# Side-chain changes in a nanobody against VAPA

The target was the MSP domain of human vesicle-associated membrane protein-associated protein A (VAPA): ILVLDPPTDLKFKGPFTDVVTTNLKLRNPSDRKVCFKVKTTAPRRYCVRPNSGIIDPGSTVTVSVMLQPFDYDPNEKSKHKFMVQTIFAPPNTSDMEAVWKEAKPDELMDSKLRCVFE

The starting nanobody, numbered sequentially along its chain, was: EVQLVESGGGLVQPGGSLRLSCAASGFTFRKYVMSWVRQAPGKGLEWIGRIWFAGITDYNPSLKSLVTISRDNSKNTLYLQMNSLRAEDTATYYCARESDGEGWDDNYLHYLDYWGQGTTVTVSS

Folding the sequences together gives this model.
């Protein structure tokens, strides 16, 4: 549903002794509102803001992905991944929690990204 | 052994404030993300928020204006400041540690591996 920038790799440039932030842009190219959630395999390592929301038709939301400081090992590749899960918003969306609770698996679309430490 | 001990609960009047503490031991506190969770009588668990090792916080949007989470890594202590308390804030409040687990689950409660015994807050006139 959404066009992601970057499309596949979230790159974080060291040093990793302090919080490192990279941006993920979510563009809604459709003529409908899109609900999104941002999920990660390593929730202890990343603060994501916003981690959910609605994107108006034709609009872009920038998600800040803040990698927490850690003992970086340049010989070890990251296994961390992100997923942007999306669903089209129902016409009278007043309760976002209900939208996600009632969503059927075939209404959900996801885009996955891997984390790269440089 | 990992231990988390909450304190500071009690009776408070509506509109009042209360600061809860959680003493942590048995692990390297400064390396862990910590959470606060509450459970009102007869209700399910409600995640309040969490704090990363560098002090960044993330809150349940419905509670964000009422709470502030902080930590003192030198004292191995986690804090929850609550303001403008209402009767619906009556609950048992738990301190919890986030695991190193991985997964796509966006339910923050599923990542909490060690919990304290809880401290009870009663908001009543």

Every structure and binding outcome here was predicted by computer rather than measured.

## 1. Aspartate in place of Tyr32

We began in CDR1, where aspartate in place of Tyr32 left computed binding about the same. Neither version could be placed reliably on the target, so there were no contacts to compare. The starting design remained our reference, the best design so far.

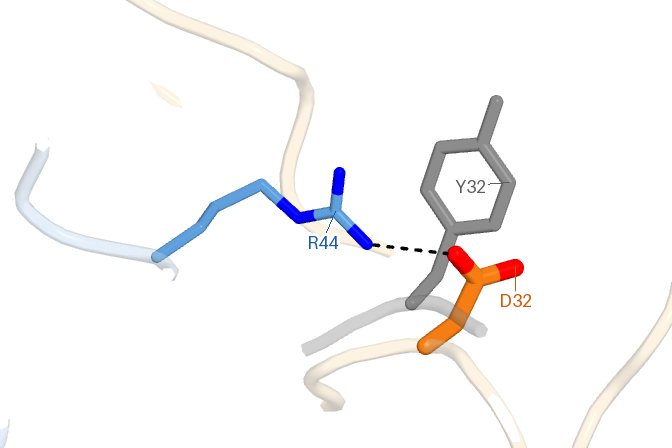
Aspartate in place of Tyr32, with the old side chain gray, the new one orange and target Arg44 blue. Here and below, any dashes link polar atoms that lie close in one sampled model; the text follows the consensus of the predictions, so the two can differ.

## 2. Phenylalanine in place of Trp52, serine in place of Gly103

With phenylalanine in place of Trp52 and serine in place of Gly103, predicted affinity increased, and this became the reference. Now we had a credible pose. In CDR2, Phe52 lay against target Arg44, Tyr46, Cys47 and Gln68, while in CDR3, Ser103 formed a backbone-to-backbone hydrogen bond with target Thr41. This step alone could not divide the credit.

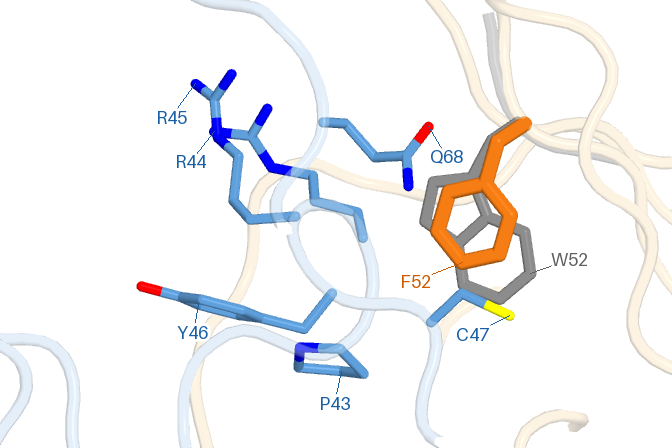
Phenylalanine in place of Trp52, with target Arg44, Tyr46, Cys47 and Gln68.

## 3. Valine in place of Phe53

Next door, valine in place of Phe53 came out ahead in the prediction and was kept. Phenylalanine had touched target Gln68 and Pro69; valine retained only Pro69. Elsewhere, binder Asp106 gained a salt bridge to target Lys39. A compact hydrophobic group may have fitted more easily against the proline ring.

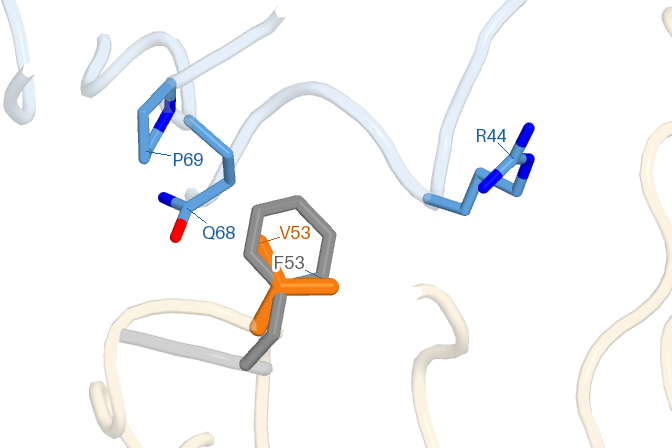
Valine in place of Phe53, with target Arg44, Gln68 and Pro69.

## 4. Tryptophan in place of Lys31, glutamate in place of Arg50

Tryptophan in place of Lys31, together with glutamate in place of Arg50, sent computed binding sharply down, and both were dropped. Lys31 had only grazed target Arg44, whereas Arg50 had hydrogen-bonded to the backbone of target Pro43. Afterwards, no reliable pose remained. Glutamate cannot donate that bond, but the bulky tryptophan could also have been responsible.

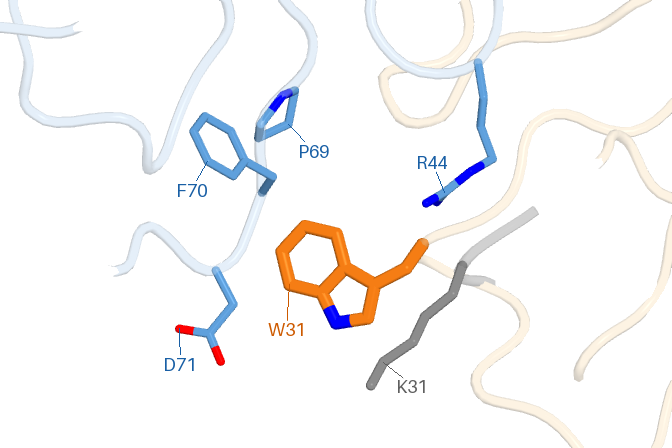
Tryptophan in place of Lys31, with target Arg44, Pro69, Phe70 and Asp71.

## 5. Leucine in place of Phe52

Leucine in place of Phe52 ranked level with the reference, so phenylalanine stayed. Leucine still met target Cys47 and Gln68 but no longer reached Arg44 or Tyr46. Other binder residues gained hydrogen bonds to target Arg44, Tyr46 and Gln68, perhaps offsetting both that loss and contacts given up by binder Val53, Ser103 and Asp106.

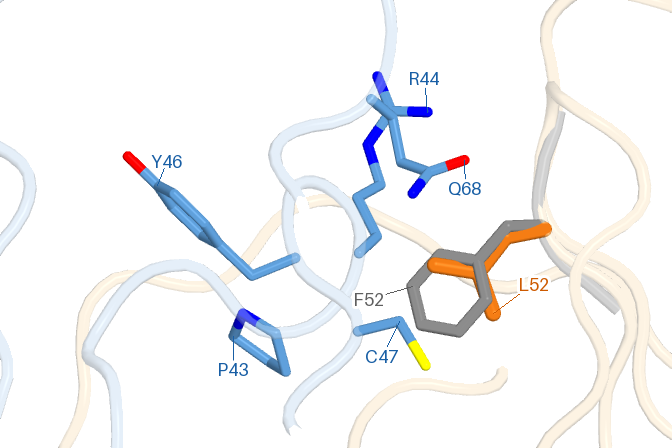
Leucine in place of Phe52, with target Arg44, Tyr46, Cys47 and Gln68.

## 6. Tyrosine in place of Trp104

Predicted affinity held steady with tyrosine in place of Trp104, and the reference stood. Either ring covered the same target patch: Lys39, Thr40, Thr41, Lys81, Phe82 and Met83. The binder's Ser103 hydrogen bond and its Asp106 bridge to target Lys39 disappeared at no evident cost.

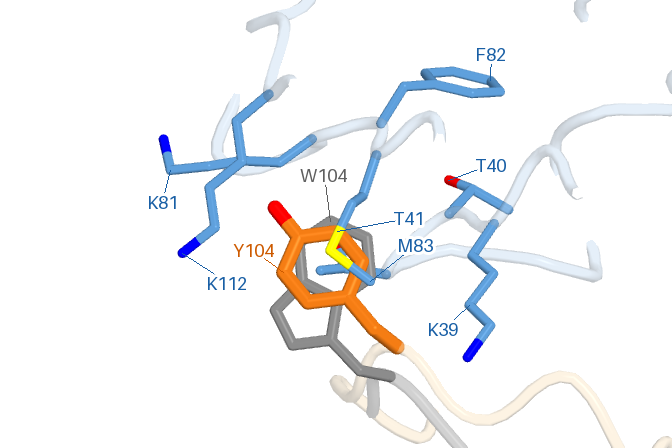
Tyrosine in place of Trp104, with target Lys39 to Thr41 and Lys81 to Met83.

## 7. Lysine in place of Gly101

Lysine in place of Gly101 was strongly favored by the calculation and became the reference. Yet both residues merely brushed target Thr41, so direct contact did not explain the gain. Binder Glu98 acquired a hydrogen bond to the backbone of target Arg44, while Asp106 lost its bridge to target Lys39. Possibly, replacing a flexible glycine steadied CDR3.

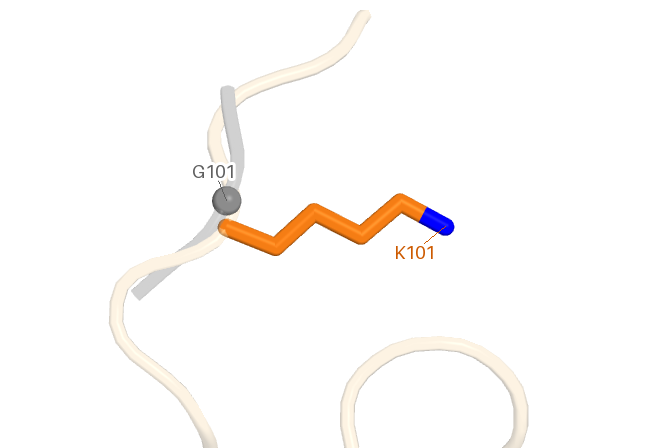
Lysine in place of Gly101, with no target residue near enough to draw.

## 8. Leucine in place of Trp104

With leucine in place of Trp104, predicted affinity decreased, so tryptophan stayed. Leucine kept target Lys39, Thr40, Thr41 and Met83 but lost Lys81 and Phe82, and a new hydrogen bond from binder Tyr108 to target Asn51 did not compensate. Recall that tyrosine had covered the whole patch: spanning it seemed to take an aromatic ring.

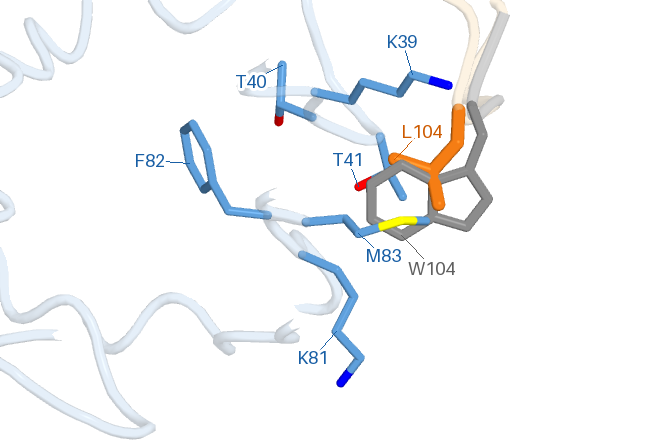
Leucine in place of Trp104, with target Lys39 to Thr41 and Lys81 to Met83.

## 9. Aspartate in place of Glu98

Aspartate in place of Glu98 came out far behind in the prediction and was discarded. Glutamate had rested against target Arg44 and hydrogen-bonded to its backbone; with aspartate, the whole pose became uncertain. The charge was identical, so the shorter side chain may have held it somewhere unfavorable.

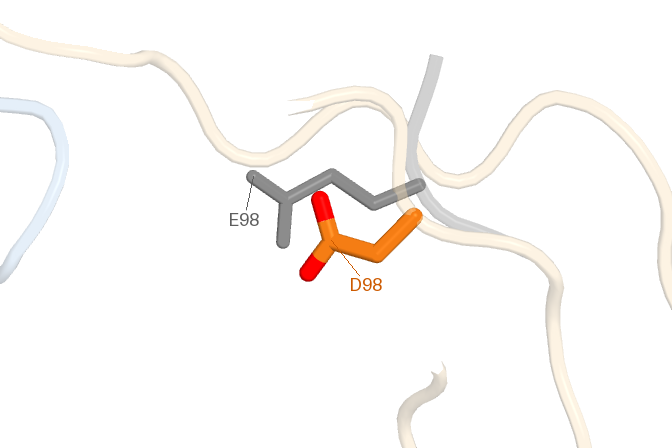
Aspartate in place of Glu98, with the old binder overlaid on the new pose and no target residue near enough to draw.

## 10. Arginine in place of Lys31

Arginine in place of Lys31 made little difference to computed binding and was not adopted. Lysine had lightly touched target Asp71, while arginine found no stable partner. Notice that binder Asp100 also lost its salt bridge to target Arg44, with no apparent penalty.

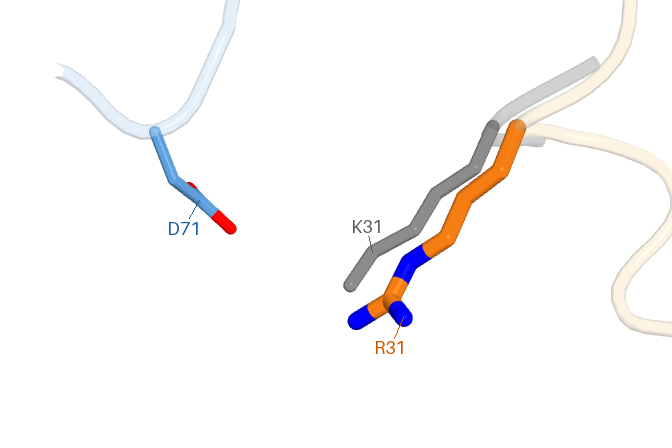
Arginine in place of Lys31, with target Asp71.

## 11. Phenylalanine in place of Lys31

At the same position, phenylalanine in place of Lys31 ranked lower, and lysine stayed. Phe31 gained a hydrogen bond from its backbone to target Arg44, which hardly explained the decline. Since arginine had been tolerated, this peripheral site may have preferred a flexible, positive side chain to a hydrophobic ring.

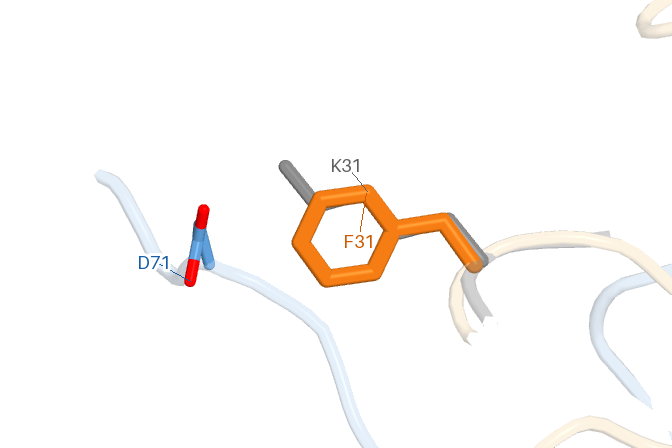
Phenylalanine in place of Lys31, with target Asp71.

## 12. Aspartate in place of Val33

Aspartate in place of Val33 was heavily disfavored by the calculation and set aside. Like valine, it lay against target Arg44, and it even formed salt bridges with Arg44 and Arg45. But although binder Arg50 and Asp58 gained contacts, Glu98 lost its hold on target Arg44, and Val53 left target Pro69. The cost of stripping water from a carboxylate and rearranging its neighbors may have outweighed the charge pairing.

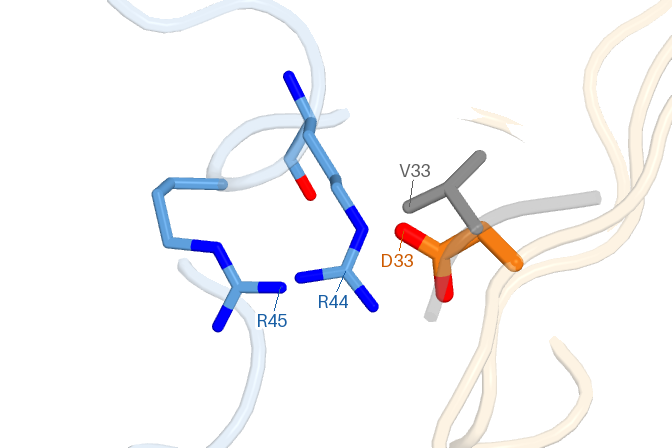
Aspartate in place of Val33, with target Arg44 and Arg45.

## 13. Aspartate in place of Glu102

The prediction was essentially a tie for aspartate in place of Glu102, leaving the reference unchanged. Glutamate had leaned on target Thr41 and Ala42 and hydrogen-bonded to His80. The shorter acid instead formed a salt bridge with target Arg44, apparently an even trade.

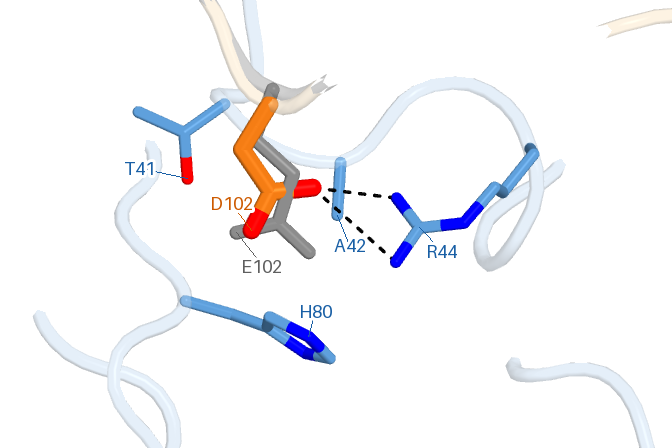
Aspartate in place of Glu102, with target Thr41, Ala42, Arg44 and His80.

## 14. Isoleucine in place of Glu98

Isoleucine in place of Glu98 left predicted affinity about where it was, and glutamate was retained. Isoleucine only skimmed target Arg44 and lacked the hydrogen bond to its backbone. That bond therefore looked dispensable, and aspartate's trouble in step 9 more likely came from a misplaced charge.

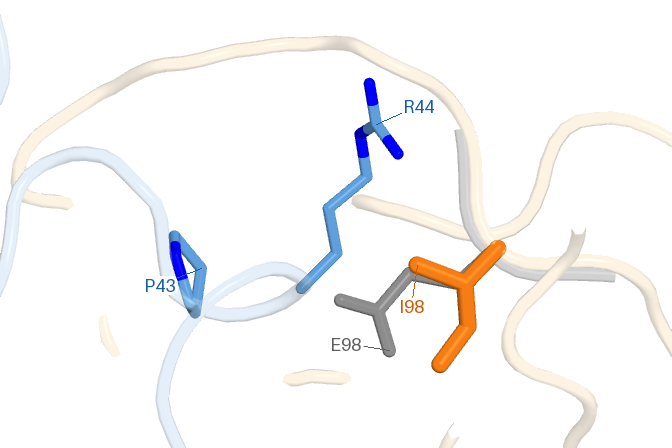
Isoleucine in place of Glu98, with target Pro43 and Arg44.

## 15. Asparagine in place of Ser103

Computed binding went down with asparagine in place of Ser103, so serine stayed. The backbone bond to target Thr41 survived, and binder Trp104 gained a backbone hydrogen bond to target Lys39, but Glu98 lost its bond to target Arg44. The larger side chain may have nudged the loop, though the contacts gave no clear cause.

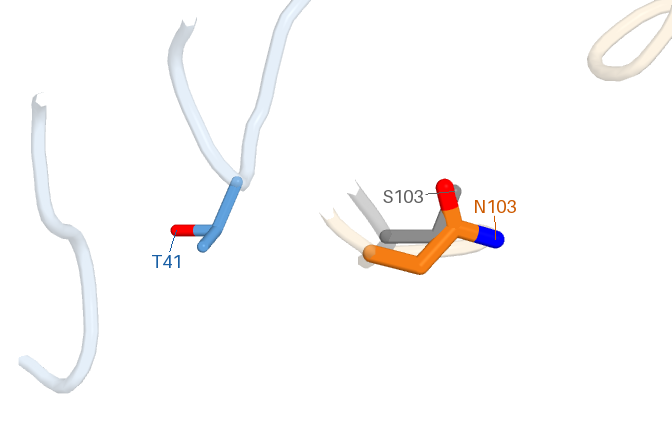
Asparagine in place of Ser103, with target Thr41.

## 16. Tyrosine in place of Thr57, tryptophan in place of Asp100

Together, tyrosine in place of Thr57 and tryptophan in place of Asp100 ranked alongside the reference, and neither was kept. Position 57 still bonded to target Arg49 through its own backbone. Trp100 lay against target Arg44 without aspartate's salt bridge, while binder Glu98 let go of that arginine and Ile56 traded target Val19 for Gln68. Opposing effects could have cancelled.

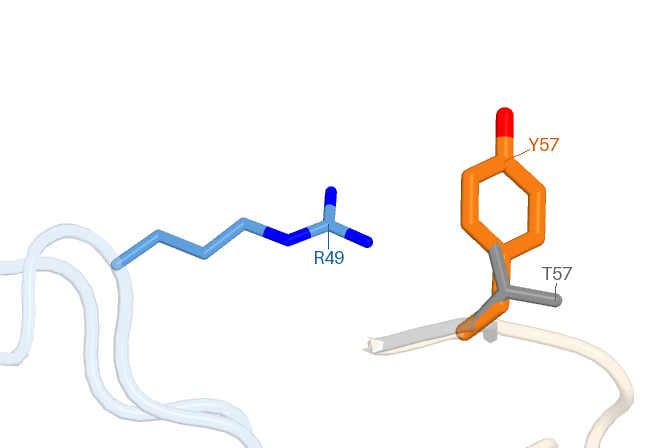
Tyrosine in place of Thr57, with target Arg49.

## 17. Tryptophan in place of Phe52

Tryptophan in place of Phe52, restoring the starting residue, came out behind in the prediction and was dropped. Both rings met target Arg44, Tyr46, Cys47 and Gln68. However, binder Arg50 lost its bond to target Pro43 and approached the like-charged Arg44. Despite new polar contacts elsewhere, binder Ala54 and Ile56 lost packing against target Pro69 and Val19, respectively. The larger ring seemed to displace its neighbors, suggesting that phenylalanine had contributed in step 2.

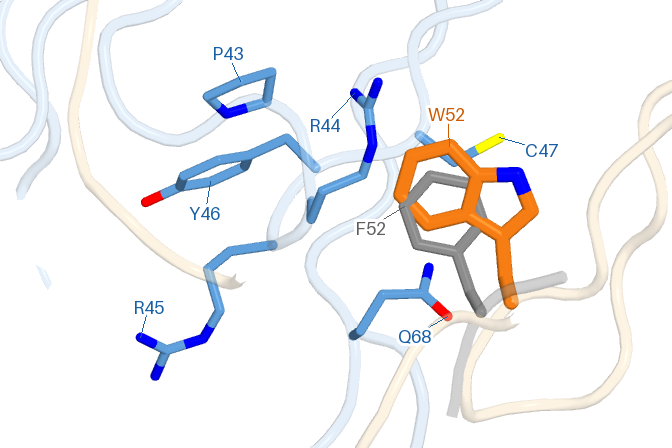
Tryptophan in place of Phe52, with target Pro43 to Cys47 and Gln68.

## 18. Tryptophan in place of Phe52, aspartate in place of Glu102

Pairing tryptophan in place of Phe52 with aspartate in place of Glu102 decreased predicted affinity, and the reference stood. Trp52 additionally reached target Pro43, but the charge repulsion and lost contacts of step 17 recurred. Asp102 made only glancing contact with target Thr41, Ala42 and His80. Given the single changes, tryptophan was the likelier cause.

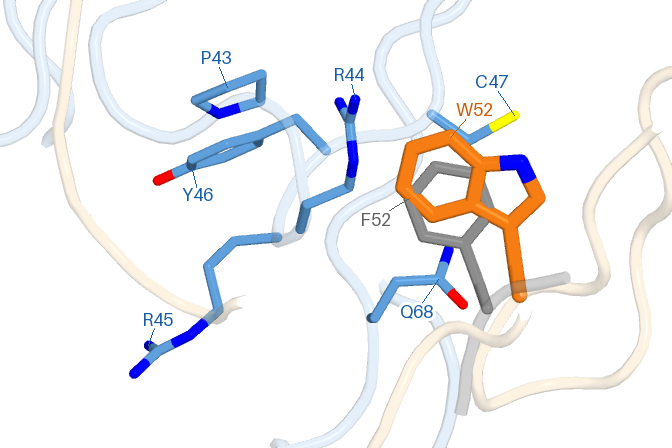
Tryptophan in place of Phe52 in the paired change, with target Pro43 to Cys47 and Gln68.

## What the predictions favored

The best design came from step 7 and carried Phe52, Val53, Lys101 and Ser103: EVQLVESGGGLVQPGGSLRLSCAASGFTFRKYVMSWVRQAPGKGLEWIGRIFVAGITDYNPSLKSLVTISRDNSKNTLYLQMNSLRAEDTATYYCARESDKESWDDNYLHYLDYWGQGTTVTVSS

It ranked far higher than the start, with a moderately confident predicted interface.

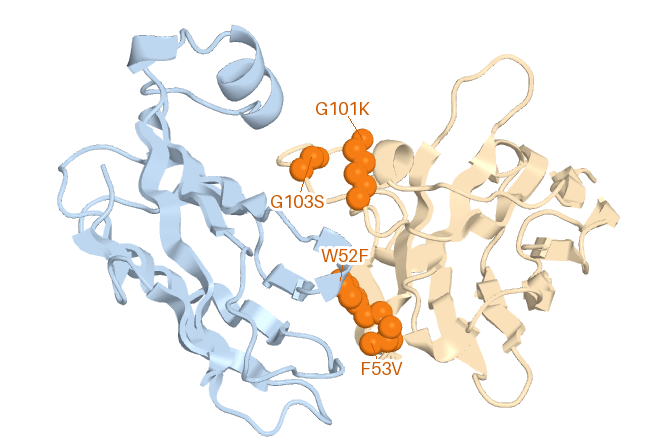
The final complex, with the target pale blue, the binder pale orange and side chains differing from the start as orange spheres.

So what did this target want? The modelled interface centered on target Arg44, surrounded by binder Val33, Phe52, Glu98 and Asp100, with Arg50 bonded to neighboring target Pro43. The predictions favored valine at binder positions 33 and 53, a medium-sized hydrophobic residue at 52, and glutamate or isoleucine at 98. Further along CDR3, they favored lysine over glycine at 101, serine over asparagine at 103, and an aromatic ring at 104 spanning the target strands around Lys39 and Phe82.

They disfavored tryptophan at 52, leucine at 104, phenylalanine at 31, and the pairing of Trp31 with Glu50. Above all, aspartate at 33 or 98 sharply lowered predicted affinity: even beside a positively charged patch, it mattered exactly where an acid sat.